User: How can a nanobody grip a surface where lysines sit beside oily and aromatic side chains, so that charge and shape both need matching? The target is the metal binding domain of bacterial Ada.

Target sequence: MENKSNSKLIWKLVGLNGKIYLSEIPGTIGGNKLTRIYGMLDCQVAVRAIERGGYVNNRIFFLDEKTAIAAGYRPCAACMPEQYAIWKQKS

Starting nanobody: QVQLQESGGGLVQAGGSLRLSCTTSGLTLSLYVLSWFRQAPGEEREFVGAITWDGSSTDYADSVKGRFTISRDNAKNTFYLQMNSLKTEDTAVYYCAADGVPTYRLGRDVDYWGQGTQVTVSS

A model of the two together, with the target as the first chain:
Amino acid sequence: MENKSNSKLIWKLVGLNGKIYLSEIPGTIGGNKLTRIYGMLDCQVAVRAIERGGYVNNRIFFLDEKTAIAAGYRPCAACMPEQYAIWKQKS
Amino acid sequence: QVQLQESGGGLVQAGGSLRLSCTTSGLTLSLYVLSWFRQAPGEEREFVGAITWDGSSTDYADSVKGRFTISRDNAKNTFYLQMNSLKTEDTAVYYCAADGVPTYRLGRDVDYWGQGTQVTVSS
């Protein structure tokens, strides 16, 4: 059943404390709450995993990369290799 | 089996108040965002309000802000919609919903819907 076209859009995002909050602003970063890896919303590794059903129950969304980093997530080596290299040098 | 059951609908005069209840069974409530939607005759369903399981985050459609309050009682597996200062435009079938798949947008891939309860606001 489709919602009314001018109905308010609400997104489920994860904040700094790891809790879900309701946002009127969409997120730009996806994450996996089990592995604590963040990446692009269109990451091919994440998309294929979602399509197979093995990832979807752990999928979360952040407002931005800054929020994901502050929440203790590391970048995906596949879709964010430059960010991953920087993160790995620090660890 | 999961069930959501609305109650508390009815006929009320404009300016009046009504409280809707949604009793849930078969859900682990901590896994869901709980929400209310409504549908007037001849219109598409629209968002009314939502609350996270722990109550820490709420949001409402602009048309009901300040008049409607969503709340929950996790011990009773029930959540509520308190509707005050009702207007004839609030006439609709009201549905409760549980959205537990960690989907991006609330209301798009709702896991469970209630059957609906009619609210009619007379002038």

Reply: The structures and binding effects here are all computed, with no experimental measurement behind them. Numbering is sequential along each chain rather than by an antibody scheme. At the start, the binder's CDR3 forms backbone hydrogen bonds with target I10 and K12, its CDR2 covers target I20 to L22, and its acidic residues pair with target K4, K8, K12 and K19.

User: What does Y104→N do in the binder's CDR3?

Reply: Predicted binding is about the same. Asparagine loses tyrosine's hydrogen bond to the backbone of target G27, but keeps the packing against target W11 and F61 and the backbone bond to K12. The ring seems dispensable, though the starting nanobody remains the best design so far.

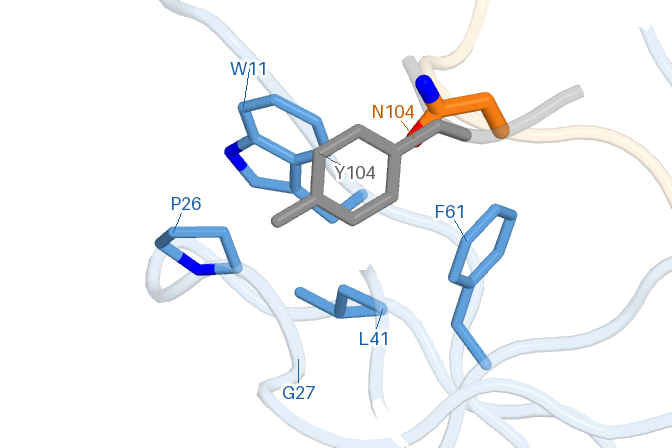
Y104→N is shown with the old side chain gray, the new one orange, and target residues including W11, G27 and F61 blue. The close-ups each come from a single predicted structure, whose polar contacts are dashed; the discussion ignores those that don't recur across predictions.

User: And V101→I with R105→E?

Reply: The modelled interaction gets much weaker. Binder V101 only grazes target K12, while R105 lies against target L9 and W11. Glutamate may replace arginine's long side chain poorly, but the design has no reliable pose, and neither substitution can be singled out.

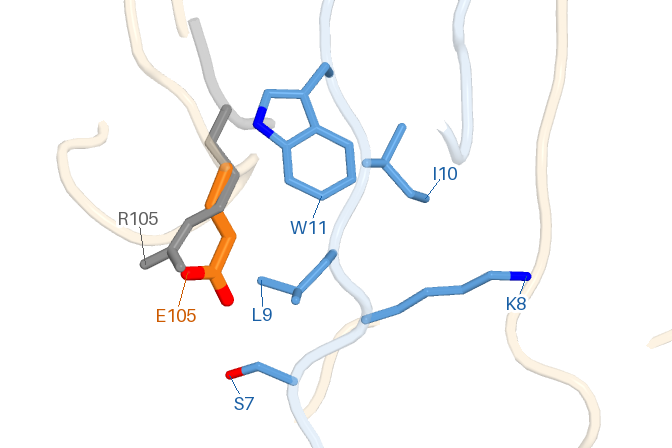
R105→E is shown beside target L9, I10 and W11.

User: What about A50→V in CDR2?

Reply: This design is predicted to bind much more weakly. The alanine hardly reaches target L22, and valine's contacts are uncertain. Perhaps there is no room for a branched side chain.

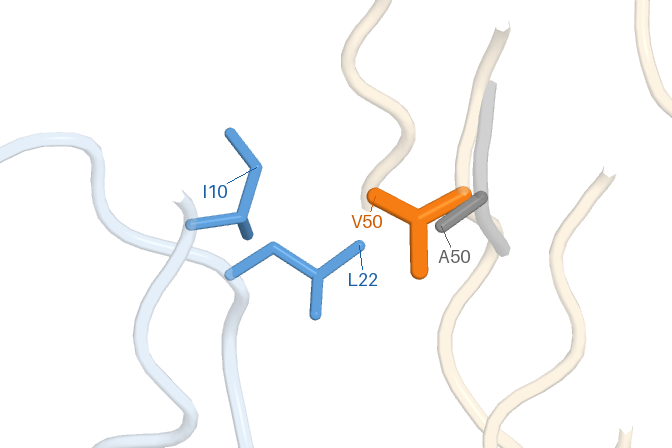
A50→V is laid onto the earlier pose near target I10 and L22.

User: How does I51→V fare?

Reply: The modelled interaction weakens. Isoleucine only brushes target L22, and the new design cannot be placed reliably, so contacts do not explain the loss.

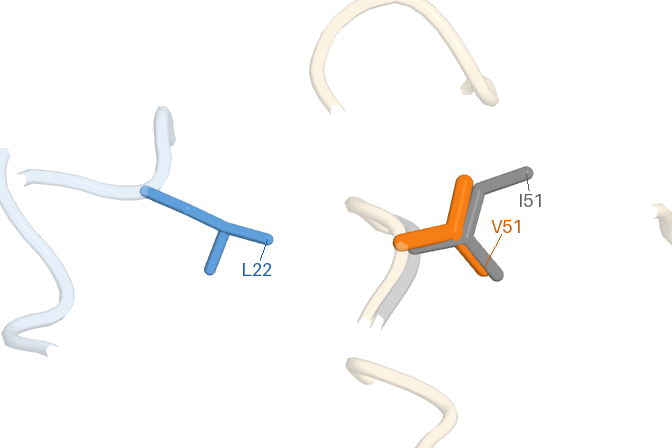
I51→V is overlaid on the earlier pose beside target L22.

User: What happens with S57→Q and D59→Y?

Reply: Binding is predicted to be weaker. Binder S57 touches target Y21 and hydrogen bonds to the L22 backbone, while binder D59 forms a salt bridge with target K8. Added bulk or lost charge could be responsible, but the new arrangement is unclear.

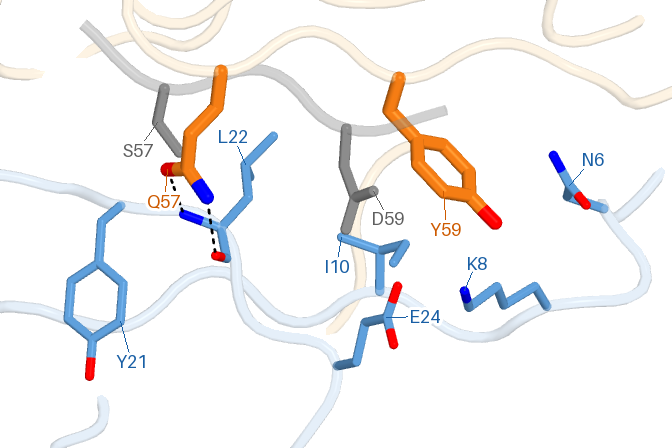
S57→Q and D59→Y appear with target K8, Y21, L22 and E24.

User: And D59→L with L106→N?

Reply: The pair is predicted to bind more weakly, with no dependable pose. Leucine cannot keep the salt bridge to target K8, and asparagine puts a polar amide where binder L106 packs against target I10 and K12. Either could matter.

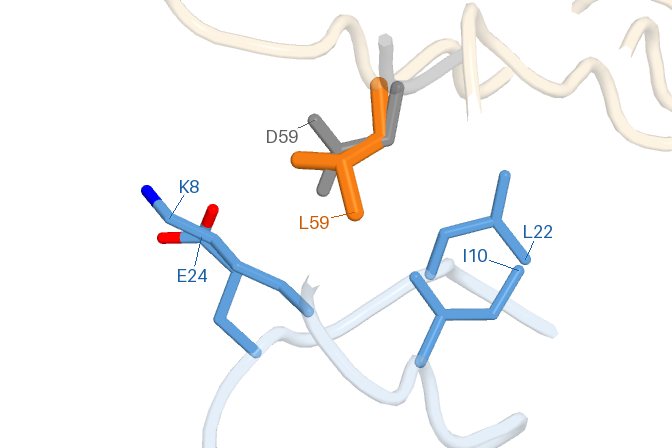
D59→L is shown among target K8, I10, L22 and E24.

User: What about D54→S with D59→E?

Reply: The modelled interaction becomes far weaker. Serine removes the charge that pairs with target K19. Glutamate keeps a charge for target K8, but its extra length may fit badly beside the like-charged target E24. Both explanations are tentative, since the geometry is unresolved.

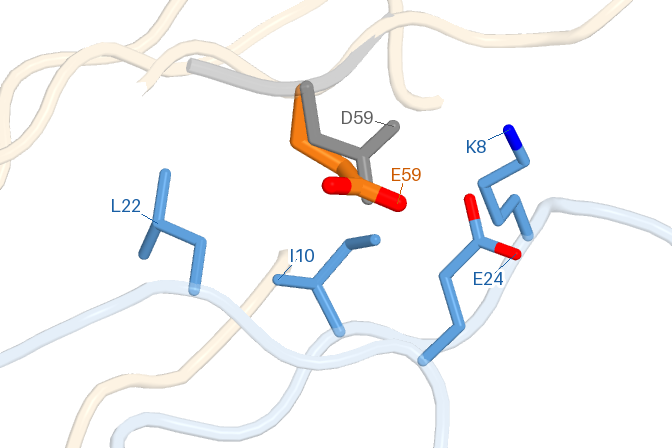
D59→E is laid onto the earlier pose near target K8 and E24.

User: How do T58→L and D99→L fare?

Reply: Much weaker binding is predicted. Binder T58 scarcely meets target L22, whereas D99 forms a salt bridge with target K12. Depriving that lysine of its partner is a plausible cost, though the substitutions come together and their new contacts are unknown.

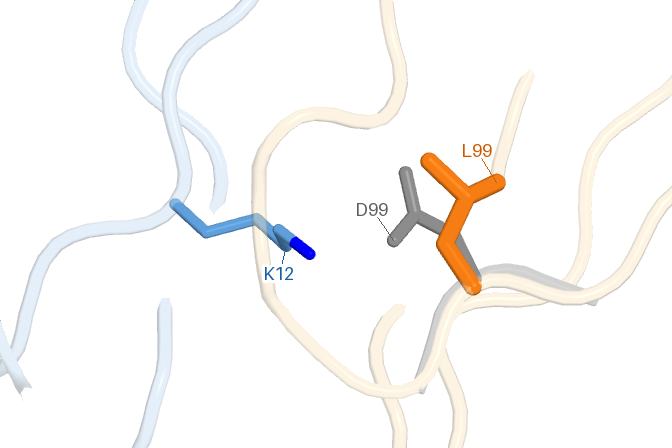
D99→L is overlaid on the earlier pose beside target K12.

User: And Y104→R with G107→Y?

Reply: The modelled interaction gets much weaker, and no clear pose emerges. Arginine brings positive charge to a position bonded to target K12, while tyrosine replaces a glycine that just skims target N3. Repulsion or a distorted loop might be involved.

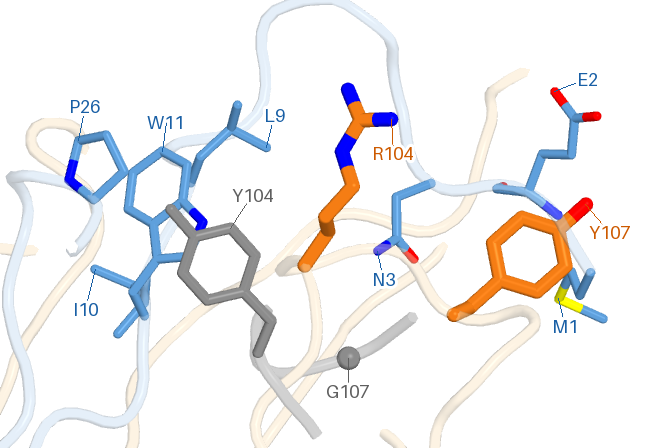
Y104→R and G107→Y are laid onto the earlier pose near target N3, L9 and W11.

User: What do V33→L and T103→S do?

Reply: They weaken the modelled interaction. Binder V33, in CDR1, rests against target K12 and L22, and binder T103 hydrogen bonds to that lysine. Serine keeps a hydroxyl and leucine may crowd the site, but the placement is too uncertain to tell which matters.

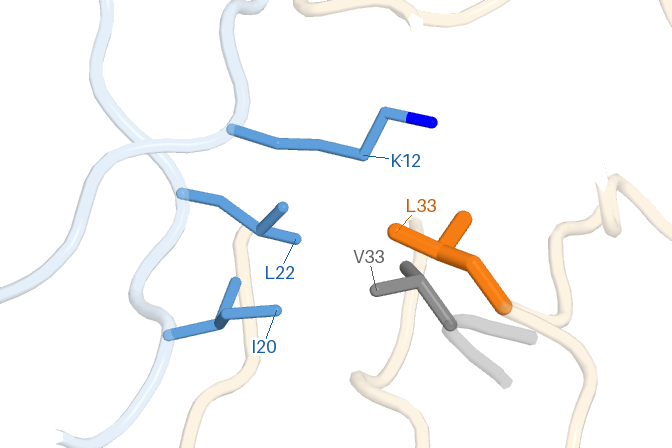
V33→L is shown with target K12, I20 and L22.

User: What about T58→I with R105→F?

Reply: This design is predicted to bind far more weakly. Phenylalanine might seem suited to target L9 and W11, which the arginine contacts, but a rigid ring may not fit as a flexible chain does. With no trustworthy pose, the substitution at binder T58, near target L22, remains a possible cause too.

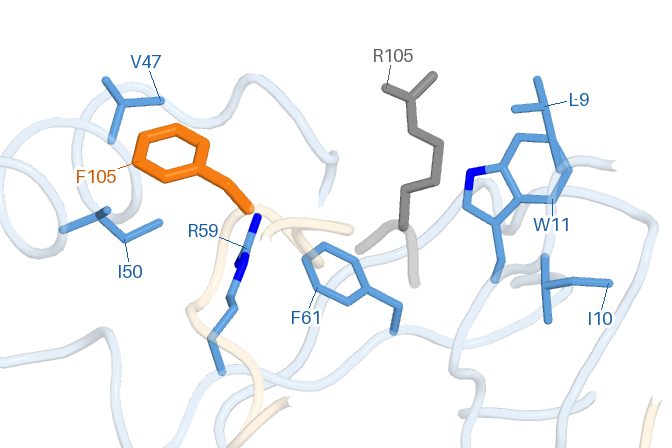
R105→F is overlaid on the earlier pose near target L9, W11 and F61.

User: And V33→G with S57→A?

Reply: The modelled interaction weakens greatly. Glycine removes the side chain that meets target K12 and L22, and alanine lacks the hydroxyl that bonds to the target L22 backbone. Both losses could contribute, although the resulting contacts cannot be assigned.

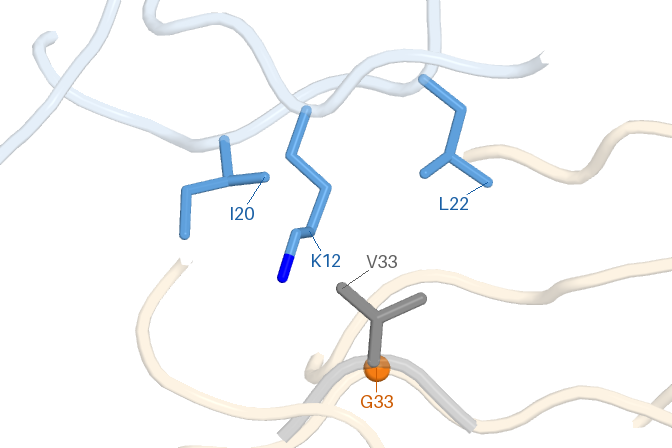
V33→G is laid onto the earlier pose beside target K12, I20 and L22.

User: How does Y104→E with R105→F fare?

Reply: It is predicted to bind more weakly. Both original residues lie against target W11, so altering their shape and charge together may disturb that patch. Where the replacements sit is uncertain.

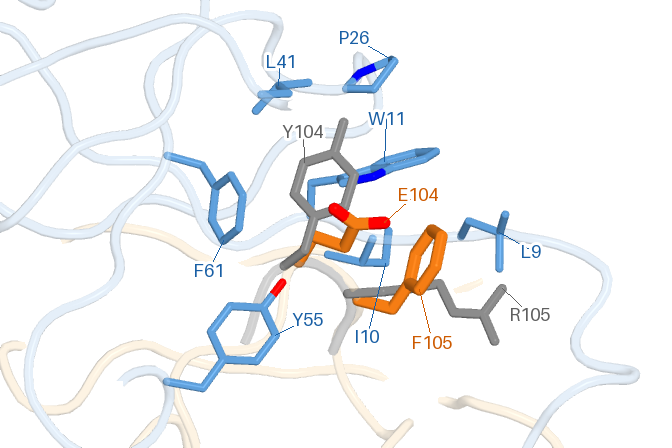
Y104→E and R105→F appear with target L9, W11 and F61.

User: What about D59→N with L106→E?

Reply: Predicted binding is much weaker, without a settled pose. Asparagine removes a charge facing target K8, and glutamate adds one beside the oily target I10, either of which could be costly. No substitution has been carried forward at this point.

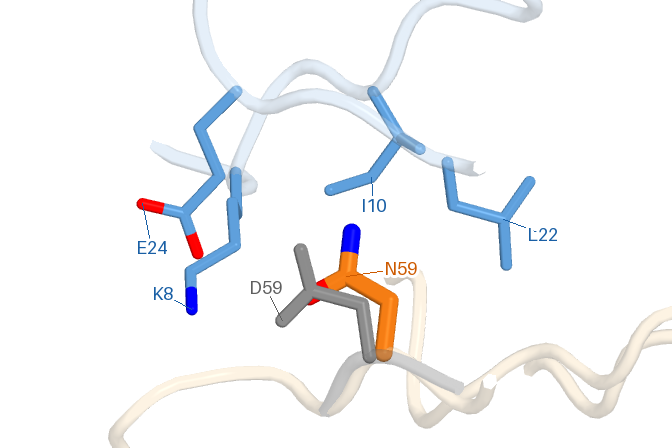
D59→N is overlaid on the earlier pose among target K8, I10, L22 and E24.

User: What does P102→F do?

Reply: The modelled interaction gets stronger, making this the best design so far. Proline packs only against target N57, whereas phenylalanine also reaches target K33, V56 and N58. Wider contact, or release from proline's backbone constraint, may outweigh the packing lost elsewhere against target K8 and K12.

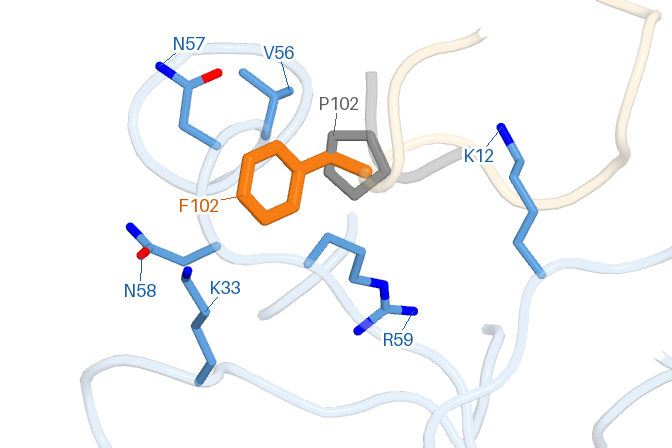
P102→F is shown with target K33, V56, N57 and N58.

User: From that design, what about F102→H with G107→D?

Reply: The result is predicted to bind much more weakly, so binder F102 stays. Histidine offers a more polar ring to the patch around target N57, and its contacts are unclear. Binder G107 has no lasting target contact, but its flexibility may help shape the loop.

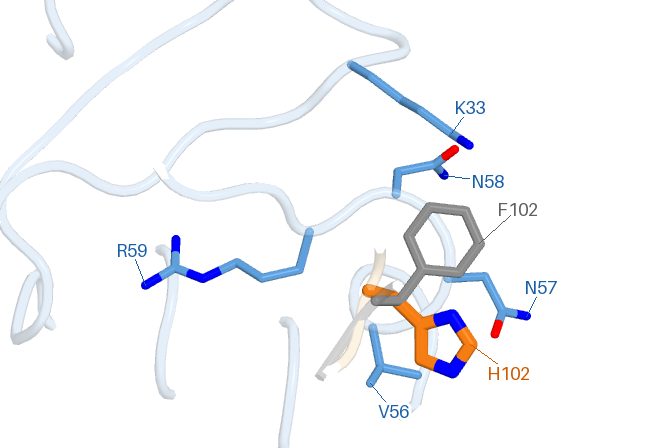
F102→H is shown near target K33, V56, N57 and N58.

User: And S56→Y with Y104→N?

Reply: This design is predicted to bind more tightly, and both substitutions join F102 in the best design so far. Serine hardly touches target I20, while tyrosine hydrogen bonds to target N17 and lies against K19 and Y21. Binder N104 again keeps the contacts with target W11, K12 and F61. Since Y104→N alone changes little in the starting nanobody, Y56 is the likelier source of the gain.

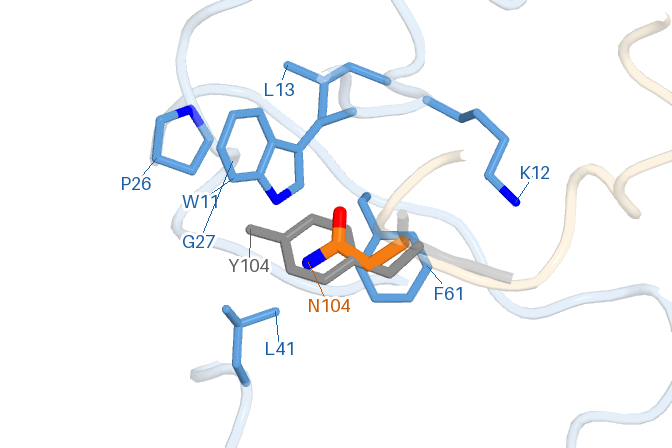
Y104→N is shown with target W11, K12, G27 and F61.

User: What happens with F102→N and T103→H?

Reply: The modelled interaction strengthens, and both substitutions are kept. Phenylalanine by now packs against target N57, N58 and R59, whereas asparagine only brushes target V56, R59 and F61. Histidine keeps the backbone hydrogen bond to target K12 but loses threonine's side-chain bond, and binder F47 loses its bond to target S7. These contacts do not explain the gain.

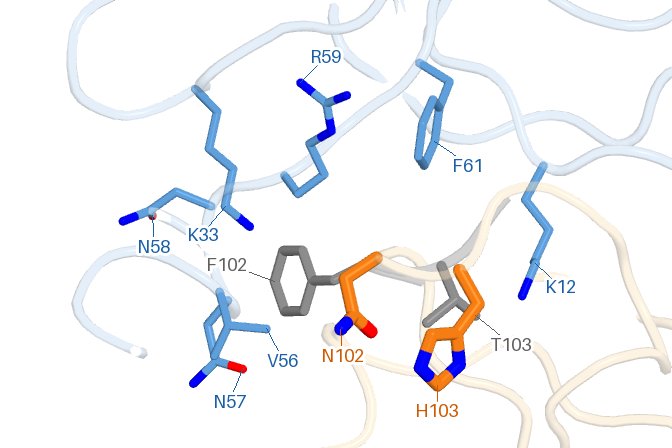
F102→N and T103→H appear with target K12, V56, R59 and F61.

User: Which design is best overall?

Reply: It is the one carrying S56→Y, P102→N, T103→H and Y104→N. It is predicted to bind far more tightly than the start, with moderate confidence in its modelled interface.

Final sequence: QVQLQESGGGLVQAGGSLRLSCTTSGLTLSLYVLSWFRQAPGEEREFVGAITWDGYSTDYADSVKGRFTISRDNAKNTFYLQMNSLKTEDTAVYYCAADGVNHNRLGRDVDYWGQGTQVTVSS

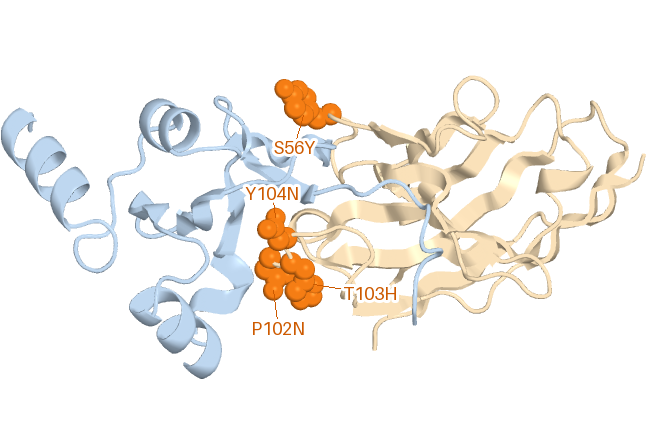
The whole final complex shows the target in pale blue and the binder in pale orange, with side chains that differ from the start as orange spheres.

User: What does this target want from a binder?

Reply: The predictions favor a CDR3 whose backbone pairs with target K12 and I10 through binder positions 104 and 106. Tyrosine or asparagine serves at 104, with R105 along target L9 and W11 and an oily L106 against target I10. Binder D54 and D99 answer target K19 and K12, while binder D59 and D62 answer target K8. Compact binder residues V33, T52 and S57 surround target L22, and tyrosine at binder position 56 adds both packing and a hydrogen bond. Position 102 needs no large ring, at least beside H103.

The predictions disfavor valine at binder positions 50 and 51. They also argue against replacing binder D54, D59 or D99, resizing V33 or S57, or altering R105, L106 or G107, although those warnings rest on paired substitutions whose separate effects are unknown.